# A nanobody against a 3-keto-disaccharide hydrolase domain-containing protein

The starting design is a 112-residue nanobody that lies across several strands and adjoining loops of its target, a 3-keto-disaccharide hydrolase domain-containing protein.

Target sequence: MNTNFSDFTYQVTMQIARGDFAGITFRGDDANSRYYSYIFAQDGSYILFLYTSGTHPKTLKSGTASQFNTSSGQSNDIGVVARGSSISLYANKQEIATVTDSTFSSGQIGTIVYNTGNAVEAVYSNLKVWTF

Starting nanobody: EVQLVESGGGLVQAGGSLRLSCVASGITDDLVFMAWYRQPPGNERDWVATIFGERKSYADSVKGRFTVSRDNAKNTLYLQMNSLEPEDTATYYCWDHNYNIWGQGTLVTVSS

Predicted starting complex, target first:
């Protein structure tokens, strides 16, 4: 199975069933803690982080996606279109932001959760990746 | 070097208010994912409140009484504590996700 993607669309249906935050990772190397992570809270708040080896993560973008369905337990489609250094963020098939970052050009895709006060349960389904 | 320094703790009567500050220094980017925790005497550290981007969330025991906020121009995280109860007595710590660092804490004592 191909686990290394450079230019792609990555979409998944995500439900934060319980807890704080969940999202996806892309162009990653989990063994070395190098990846982008795109994470949400249920109210549509989101952050895009850049993790590089041996350093703290950098915040590339944050905001609130009005396109996100904010009802408790609601599923949302989240996605990323990565093309060269252009990274476009999506919620429910609508673009919410685009950033430019050239730190990583390829790598693995994945899922991720964070918590600060509550144990997190996130459910992922309908994972799709297609390349250009 | 990145440091977090809490302040604003002290002795207060039940029903009173305090505002805690957590000043971040040595940073080069906005800190948008931070939290407050507290450690009551002789107990484990408990979560109090989180800022995640524009989202604010709270432990059930403090909802409606505490408000977390951030002033990005001052790199300062605040915790406004109203209607304080003796059970709120603890050392309060701030935490930052990006650097995974803690402050040294500020003591809050709420007397009956």
């Amino acid at each position: 199975m191909n686990t290394n993607f450079s230019d792609f669309t990555y979409q998944v249906t995500m439900q934060i069933a319980r807890g704080d935050f969940a999202g996806i990772t892309f162009r990653g190397d989990d063994a070395n803690s190098r990846y982008y992570s795109y994470i949400f809270a249920q109210d549509g708040s989101y952050i895009l982080f850049l993790y590089t080896s041996g350093t703290h993560p950098k915040t590339l973008k944050s905001g609130t996606a009005s396109q996100f369905n904010t009802s408790s337990g609601q599923s949302n489609d989240i996605g990323v279109v990565a093309r060269g250094s252009s990274i476009s963020l999506y919620a429910n098939k609508q673009e919410i932001a685009t950033v430019t970052d050239s730190t990583f050009s390829s790598g693995q895709i994945g899922t991720i959760v964070y918590n600060t006060g509550n144990a997190v349960e996130a459910v992922y389904s309908n994972l799709k990746v297609w390349t250009f | 070097e990145v440091q977090l320094v809490e302040s604003g703790g002290g002795l207060v009567q039940a029903g009173g208010s305090l505002r805690l500050s957590c000043v971040a220094s040595g940073i080069t980017d906005d800190l948008v994912f931070m939290a407050w925790y507290r450690q009551p005497p002789g107990n484990e550290r408990d979560w109090v409140a989180t800022i995640f981007g524009e989202r604010k969330s709270y432990a059930d025991s403090v909802k409606g009484r505490f408000t977390v906020s951030r002033d990005n121009a001052k790199n300062t995280l605040y915790l406004q504590m109203n209607s304080l109860e003796p059970e709120d007595t603890a050392t309060y710590y701030c935490w930052d996700h990006n650097y995974n660092i803690w402050g040294q804490g500020t003591l809050v004592t709420v007397s009956s």

Numbering is sequential along each chain, with no antibody scheme. In CDR2, F52 nestles among target residues including F21, I39 and I47. F33 in CDR1 and H97 in CDR3 both meet target F49 and Y114, while the binder's Y37, W47, T50 and W95 gather around target T116. All structures and binding effects here are computed and would need experiments to confirm them.

## CDR2 and its neighboring loops

What happens in round 1 with T to V at position 50 and F to Q at position 52 in CDR2, plus Y to E at position 99 in CDR3?

The variant ranks far worse than the start and cannot be placed reliably. Previously, T50 hydrogen-bonds to target T116 and Y99 rests against target H56. Putting polar glutamine in F52's largely hydrophobic site is a plausible cause, though no mutation is isolated.

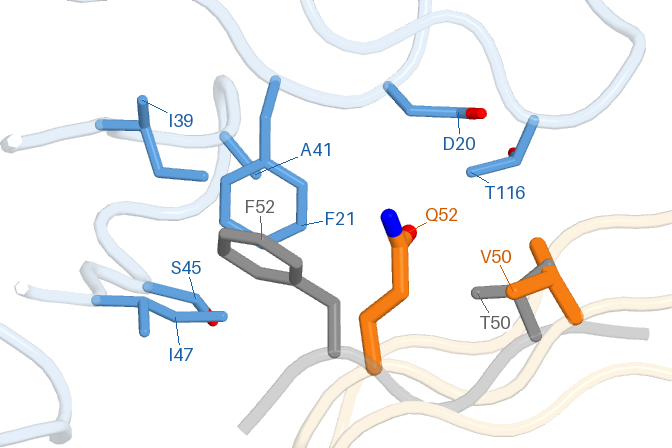
F to Q at position 52 and T to V at position 50 (old side chains gray, new orange) near target F21, I47 and T116 (blue). Dashes in these pictures mark polar contacts in a single prediction; the description keeps to bonds found in a majority of the models.

How does E to K at position 54 in CDR2 fare alongside H to Y at position 97 and Y to N at position 99 in CDR3?

Predicted binding is much weaker. The original E54 and H97 hydrogen-bond to target T64 and Y51, respectively, but no dependable structure shows what replaces these bonds.

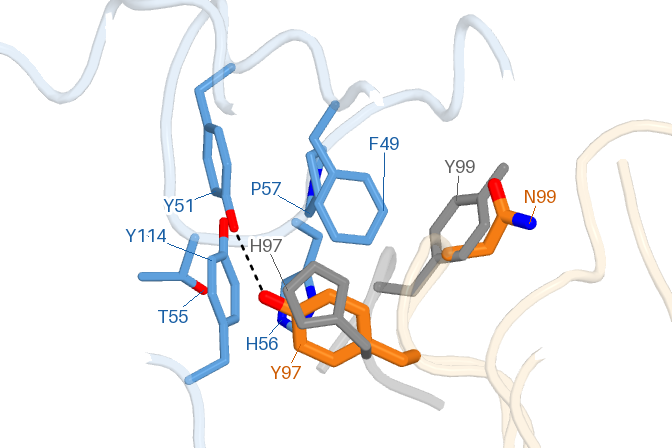
H to Y at position 97 and Y to N at position 99, with target F49, Y51 and H56.

What about D to L at position 30, E to T at position 54 and N to F at position 98, one in each CDR?

This set comes out far behind, with an uncertain binding mode. D30 only grazes target T59, whereas N98 hydrogen-bonds to it, which a phenylalanine side chain cannot do. That loss may contribute.

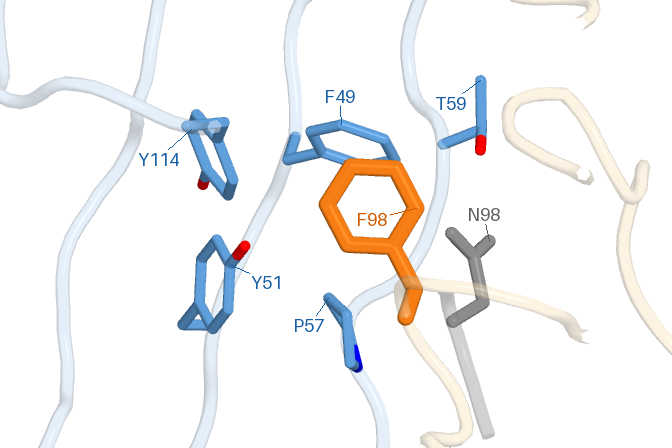
N to F at position 98, overlaid on the earlier pose, near target P57 and T59.

What does R to S at position 55 in CDR2 do alone?

It is predicted to boost binding greatly, and this variant becomes the current lead. Arginine lies against target A41 and forms a salt bridge with D43. Serine instead hydrogen-bonds to D43 and, through its backbone, to target S45, while binder W95 gains contact with target Y114. Arginine may fit awkwardly here despite its complementary charge.

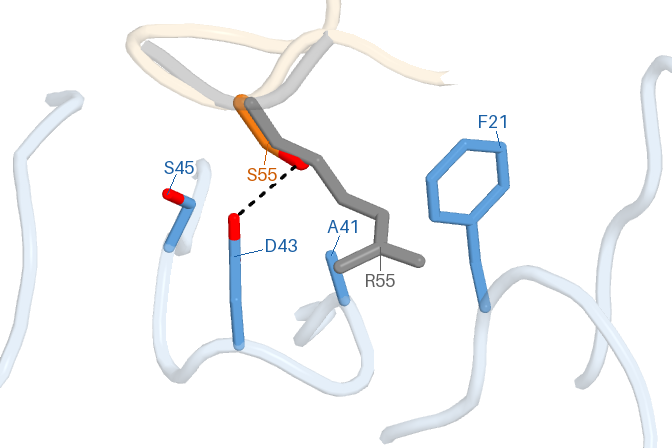
R to S at position 55, with target A41, D43 and S45.

How does the calculation treat D to T at position 29 and F to L at position 33 in CDR1, with T to K at position 50 in CDR2?

It strongly disfavors them and finds no trustworthy pose. D29 only skims target K58, but F33 touches target F21, F49, Y114 and T116. Losing that ring, or crowding a charged lysine beside T116, could disrupt the center of the interface.

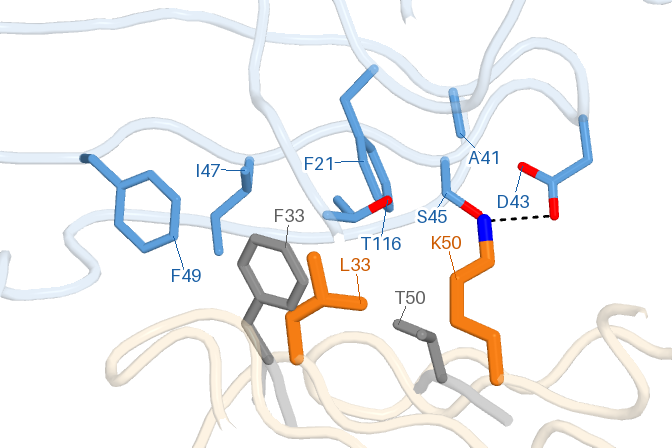
F to L at position 33 and T to K at position 50, near target F21, F49 and T116.

What follows from G to A at position 53, E to D at position 54 and S to R at position 55 in CDR2, plus H to T at position 97 in CDR3?

The design ranks far worse, and its contacts are unresolved. Restoring arginine undoes the earlier favorable mutation, and threonine probably covers target F49 and Y114 less well than histidine. Either could matter.

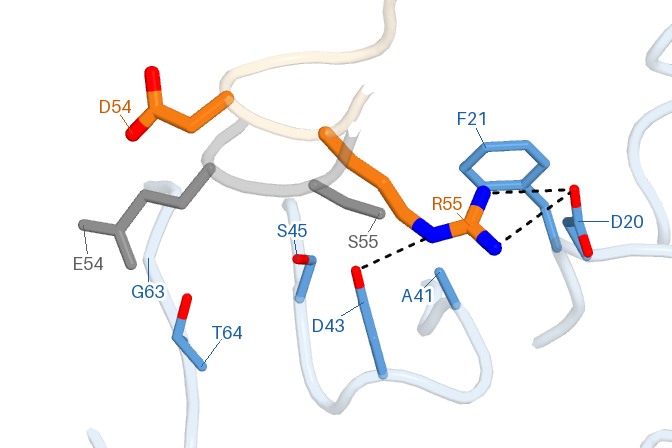
S to R at position 55 and E to D at position 54, with target D43, S45 and T64.

## CDR3 and the aromatic contacts

Where does N to E at position 98 in CDR3 rank?

It ranks worse than the current lead. Asparagine touches target P57 and hydrogen-bonds to T59 and, through its backbone, H56. Glutamate merely leans on target F49. Binder W95 also loses target Y114, and new contacts from binder V32, W47 and T50 apparently do not compensate.

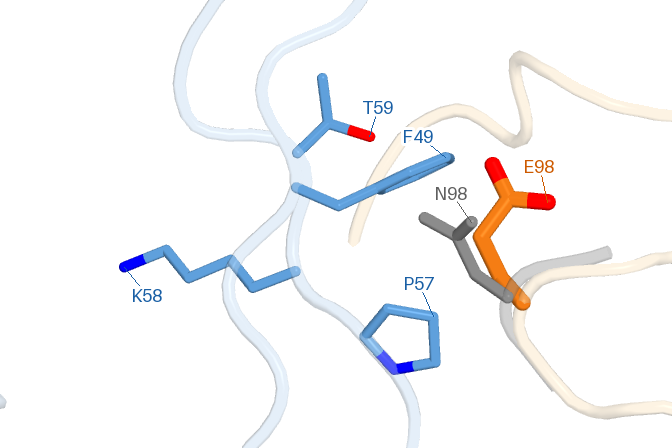
N to E at position 98, beside target F49, P57 and T59.

What results from D to E at position 29, F to L at position 33, F to Y at position 52 and Y to F at position 99, spanning all three CDRs?

Predicted binding is far weaker, with no reliable placement. Although the mutations look conservative, two alter the rings that meet target F21. Tyrosine's hydroxyl may be hard to bury at position 52, and leucine offers less surface at 33.

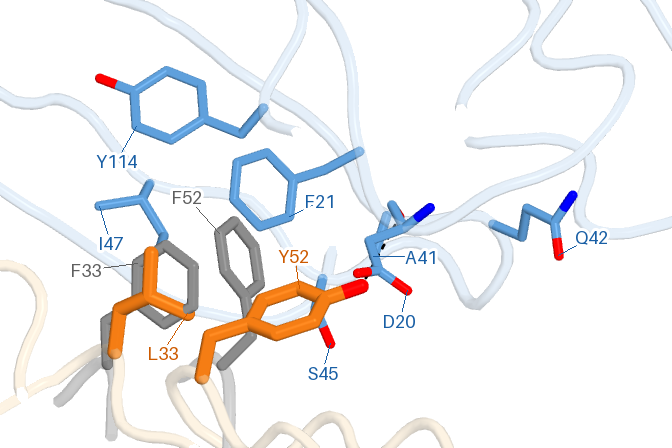
F to Y at position 52 and F to L at position 33, near target F21, I47 and Y114.

And D to E at position 29 in CDR1, G to V at position 53 and E to K at position 54 in CDR2, and H to F at position 97 in CDR3?

This combination comes out ahead in the prediction, and all four mutations join the current lead. Where glycine scarcely reaches target I47, V53 sits against S45, I47 and G63. F97 gives up the hydrogen bond to target Y51, keeps F49 and Y114, and adds P57.

K54 trades the bond to target T64 for a backbone bond to S45, E29 stays peripheral, and binder S55 loses its bond to target D43. Added hydrophobic contact plausibly outweighs the polar losses, but no single mutation can be credited.

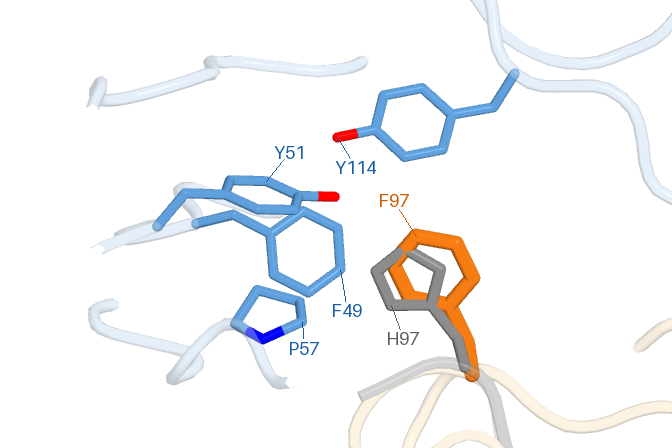
H to F at position 97, among target F49, Y51, P57 and Y114.

What is the effect of T to H at position 50 in CDR2, with Y to F at position 99 and N to H at position 100 in CDR3?

Together they are predicted to diminish binding. H50 still hydrogen-bonds to target T116, F99 keeps a backbone bond to target H56, and H100 engages target T55 and H56. However, binder F33 loses target I47 and F49, and W95 loses T116, suggesting that the bulkier H50 may displace its neighbors.

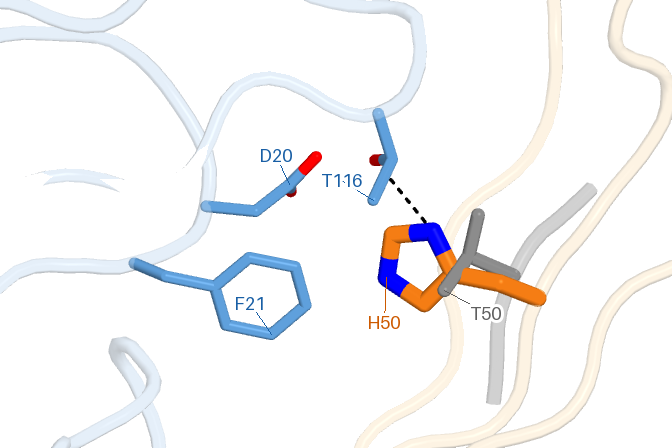
T to H at position 50, with target D20, F21 and T116.

## The rim of the interface

How do E to Q at position 29 and V to L at position 32 in CDR1 fare with S to T at position 57 in CDR2?

They rank better, and all three are carried forward. Q29 turns a glancing contact with target T59 into a hydrogen bond to its backbone. T57 keeps serine's bond to target D20 and adds packing there. L32 has less contact with target I47 than valine does, so the gain may come from the other two.

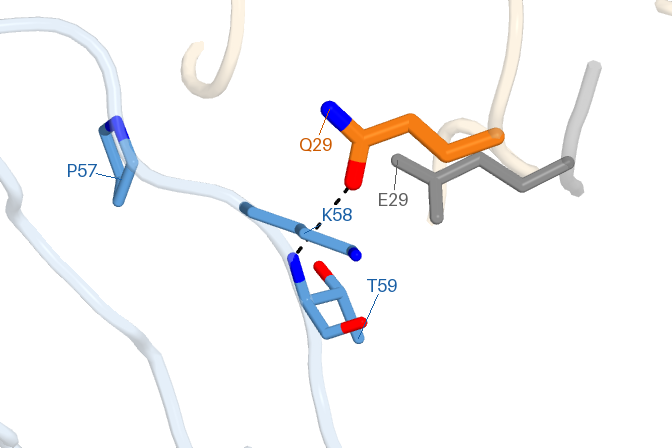
E to Q at position 29, near target P57, K58 and T59.

What does T to D at position 57 in CDR2 do?

It is heavily disfavored by the calculation. Threonine hydrogen-bonds to target D20, so aspartate would bring two negative charges together. Repulsion is a likely explanation, although no credible pose is available to check it.

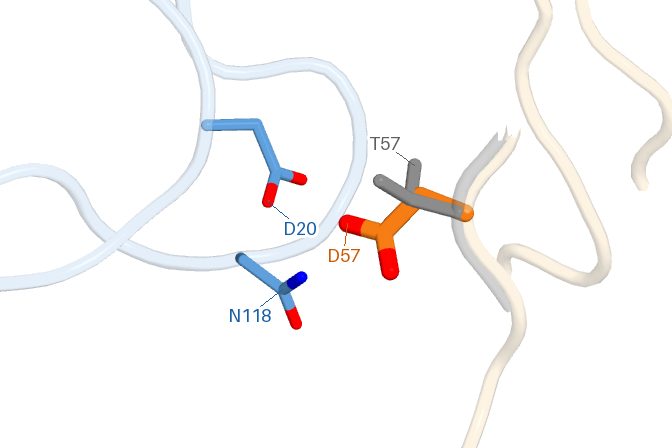
T to D at position 57, overlaid on the earlier pose, with target D20 and N118.

What about Q to M at position 29 and L to T at position 32 in CDR1, plus N to H at position 100 in CDR3?

Predicted binding is weaker. M29 makes no lasting contact, T32 and H100 only brush the target, and binder W95 loses target T116. Losing glutamine's bond to the target T59 backbone may be part of the cost.

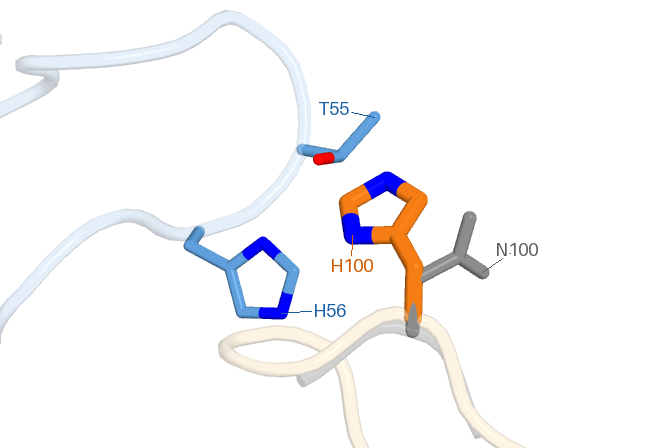
N to H at position 100, beside target T55 and H56.

How does S to K at position 55 in CDR2 compare?

It ranks about level, so serine stays. In the current lead, serine only lightly touches target A41, D43 and S45. Lysine lies against A41 and D43 and makes a backbone bond to D43, while binder T57 loses its bond to target D20. Length and positive charge alone thus seem insufficient to explain arginine's poor showing.

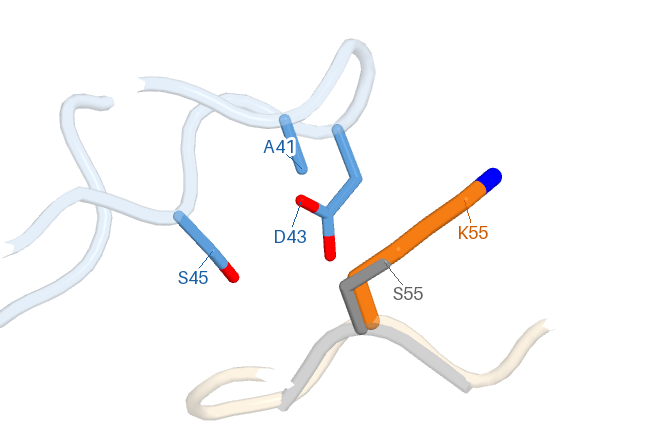
S to K at position 55, with target A41, D43 and S45.

What comes of N to Q at position 100 in CDR3?

Predicted binding is essentially unchanged, and the mutation is not kept. The longer amide rests on target H56 and binder F97 gains target Y51, but binder W95 loses target T116. These shifts may cancel.

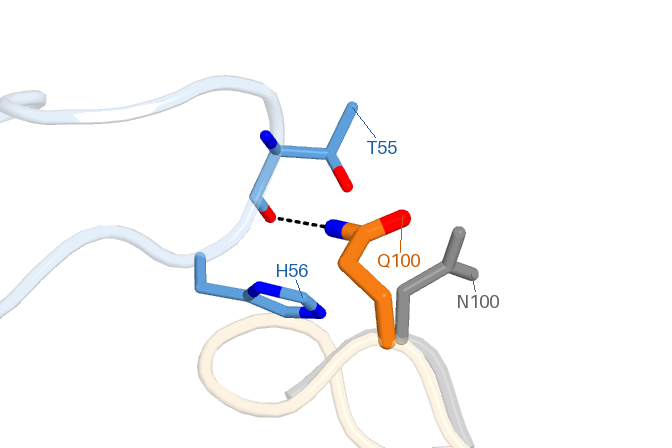
N to Q at position 100, near target T55 and H56.

Where does V to Y at position 53 in CDR2 land?

It roughly ties with the current lead, which keeps valine. Tyrosine retains target S45 and G63 and exchanges I47 for S62, suggesting room for a larger side chain without a clear benefit.

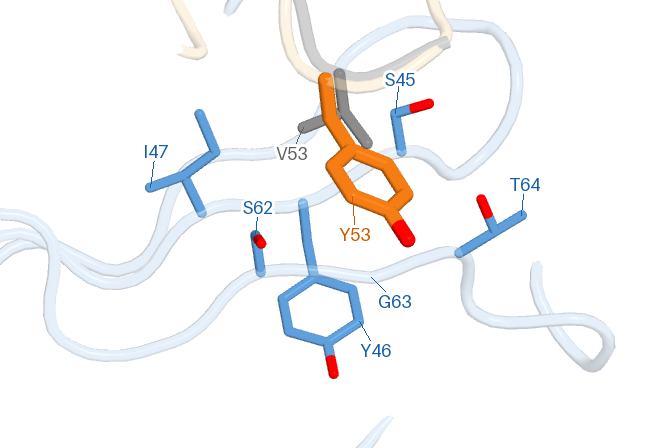
V to Y at position 53, with target S45, I47, S62 and G63.

How does T to V at position 57 in CDR2 fare?

It ranks about the same, and threonine remains. The similarly shaped valine still touches target D20 but cannot hydrogen-bond to it, so that bond appears dispensable.

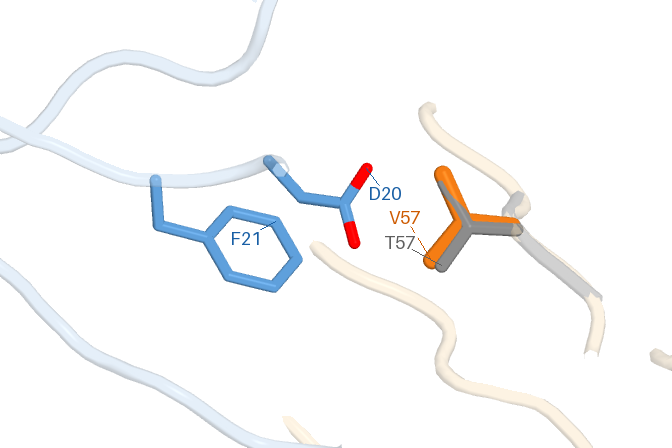
T to V at position 57, beside target D20 and F21.

## The whole interface

The best design comes from round 11 and ranks far better than the start, with a confidently modelled interface. Its new residues are Q29, L32, V53, K54, S55, T57 and F97.

Final nanobody: EVQLVESGGGLVQAGGSLRLSCVASGITQDLLFMAWYRQPPGNERDWVATIFVKSKTYADSVKGRFTVSRDNAKNTLYLQMNSLEPEDTATYYCWDFNYNIWGQGTLVTVSS

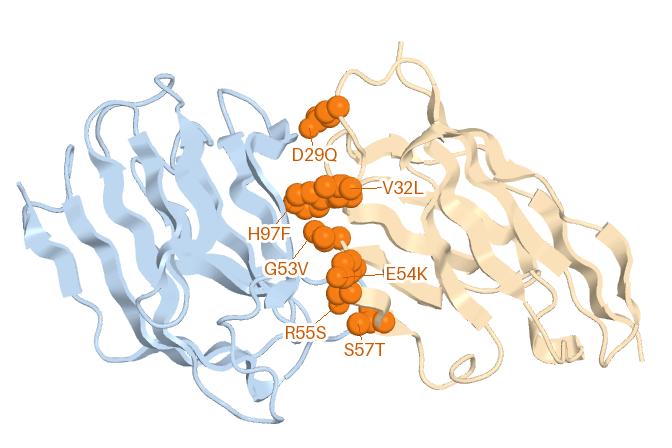
The final complex, with the target pale blue, the binder pale orange and side chains that differ from the start as orange spheres.

The predictions favor a hydrophobic center, with binder F33, F52 and F97 covering target F21, I47, F49 and Y114, and valine or tyrosine alongside at position 53. Framework Y37 and W47 join compact T50 and W95 around target T116. Every variant altering binder position 33, 50 or 52 falls behind, though always with other mutations present.

At the rim, the predictions favor mostly neutral polar binder residues: asparagine at 98 and probably glutamine at 29 for hydrogen bonds to target T59, serine at 55, and threonine at 57 beside target D20. Lysine at 55 and valine at 57 are tolerated. The clearest choices to avoid, each disfavored in a single-mutation comparison, are arginine at 55, aspartate at 57 and glutamate at 98.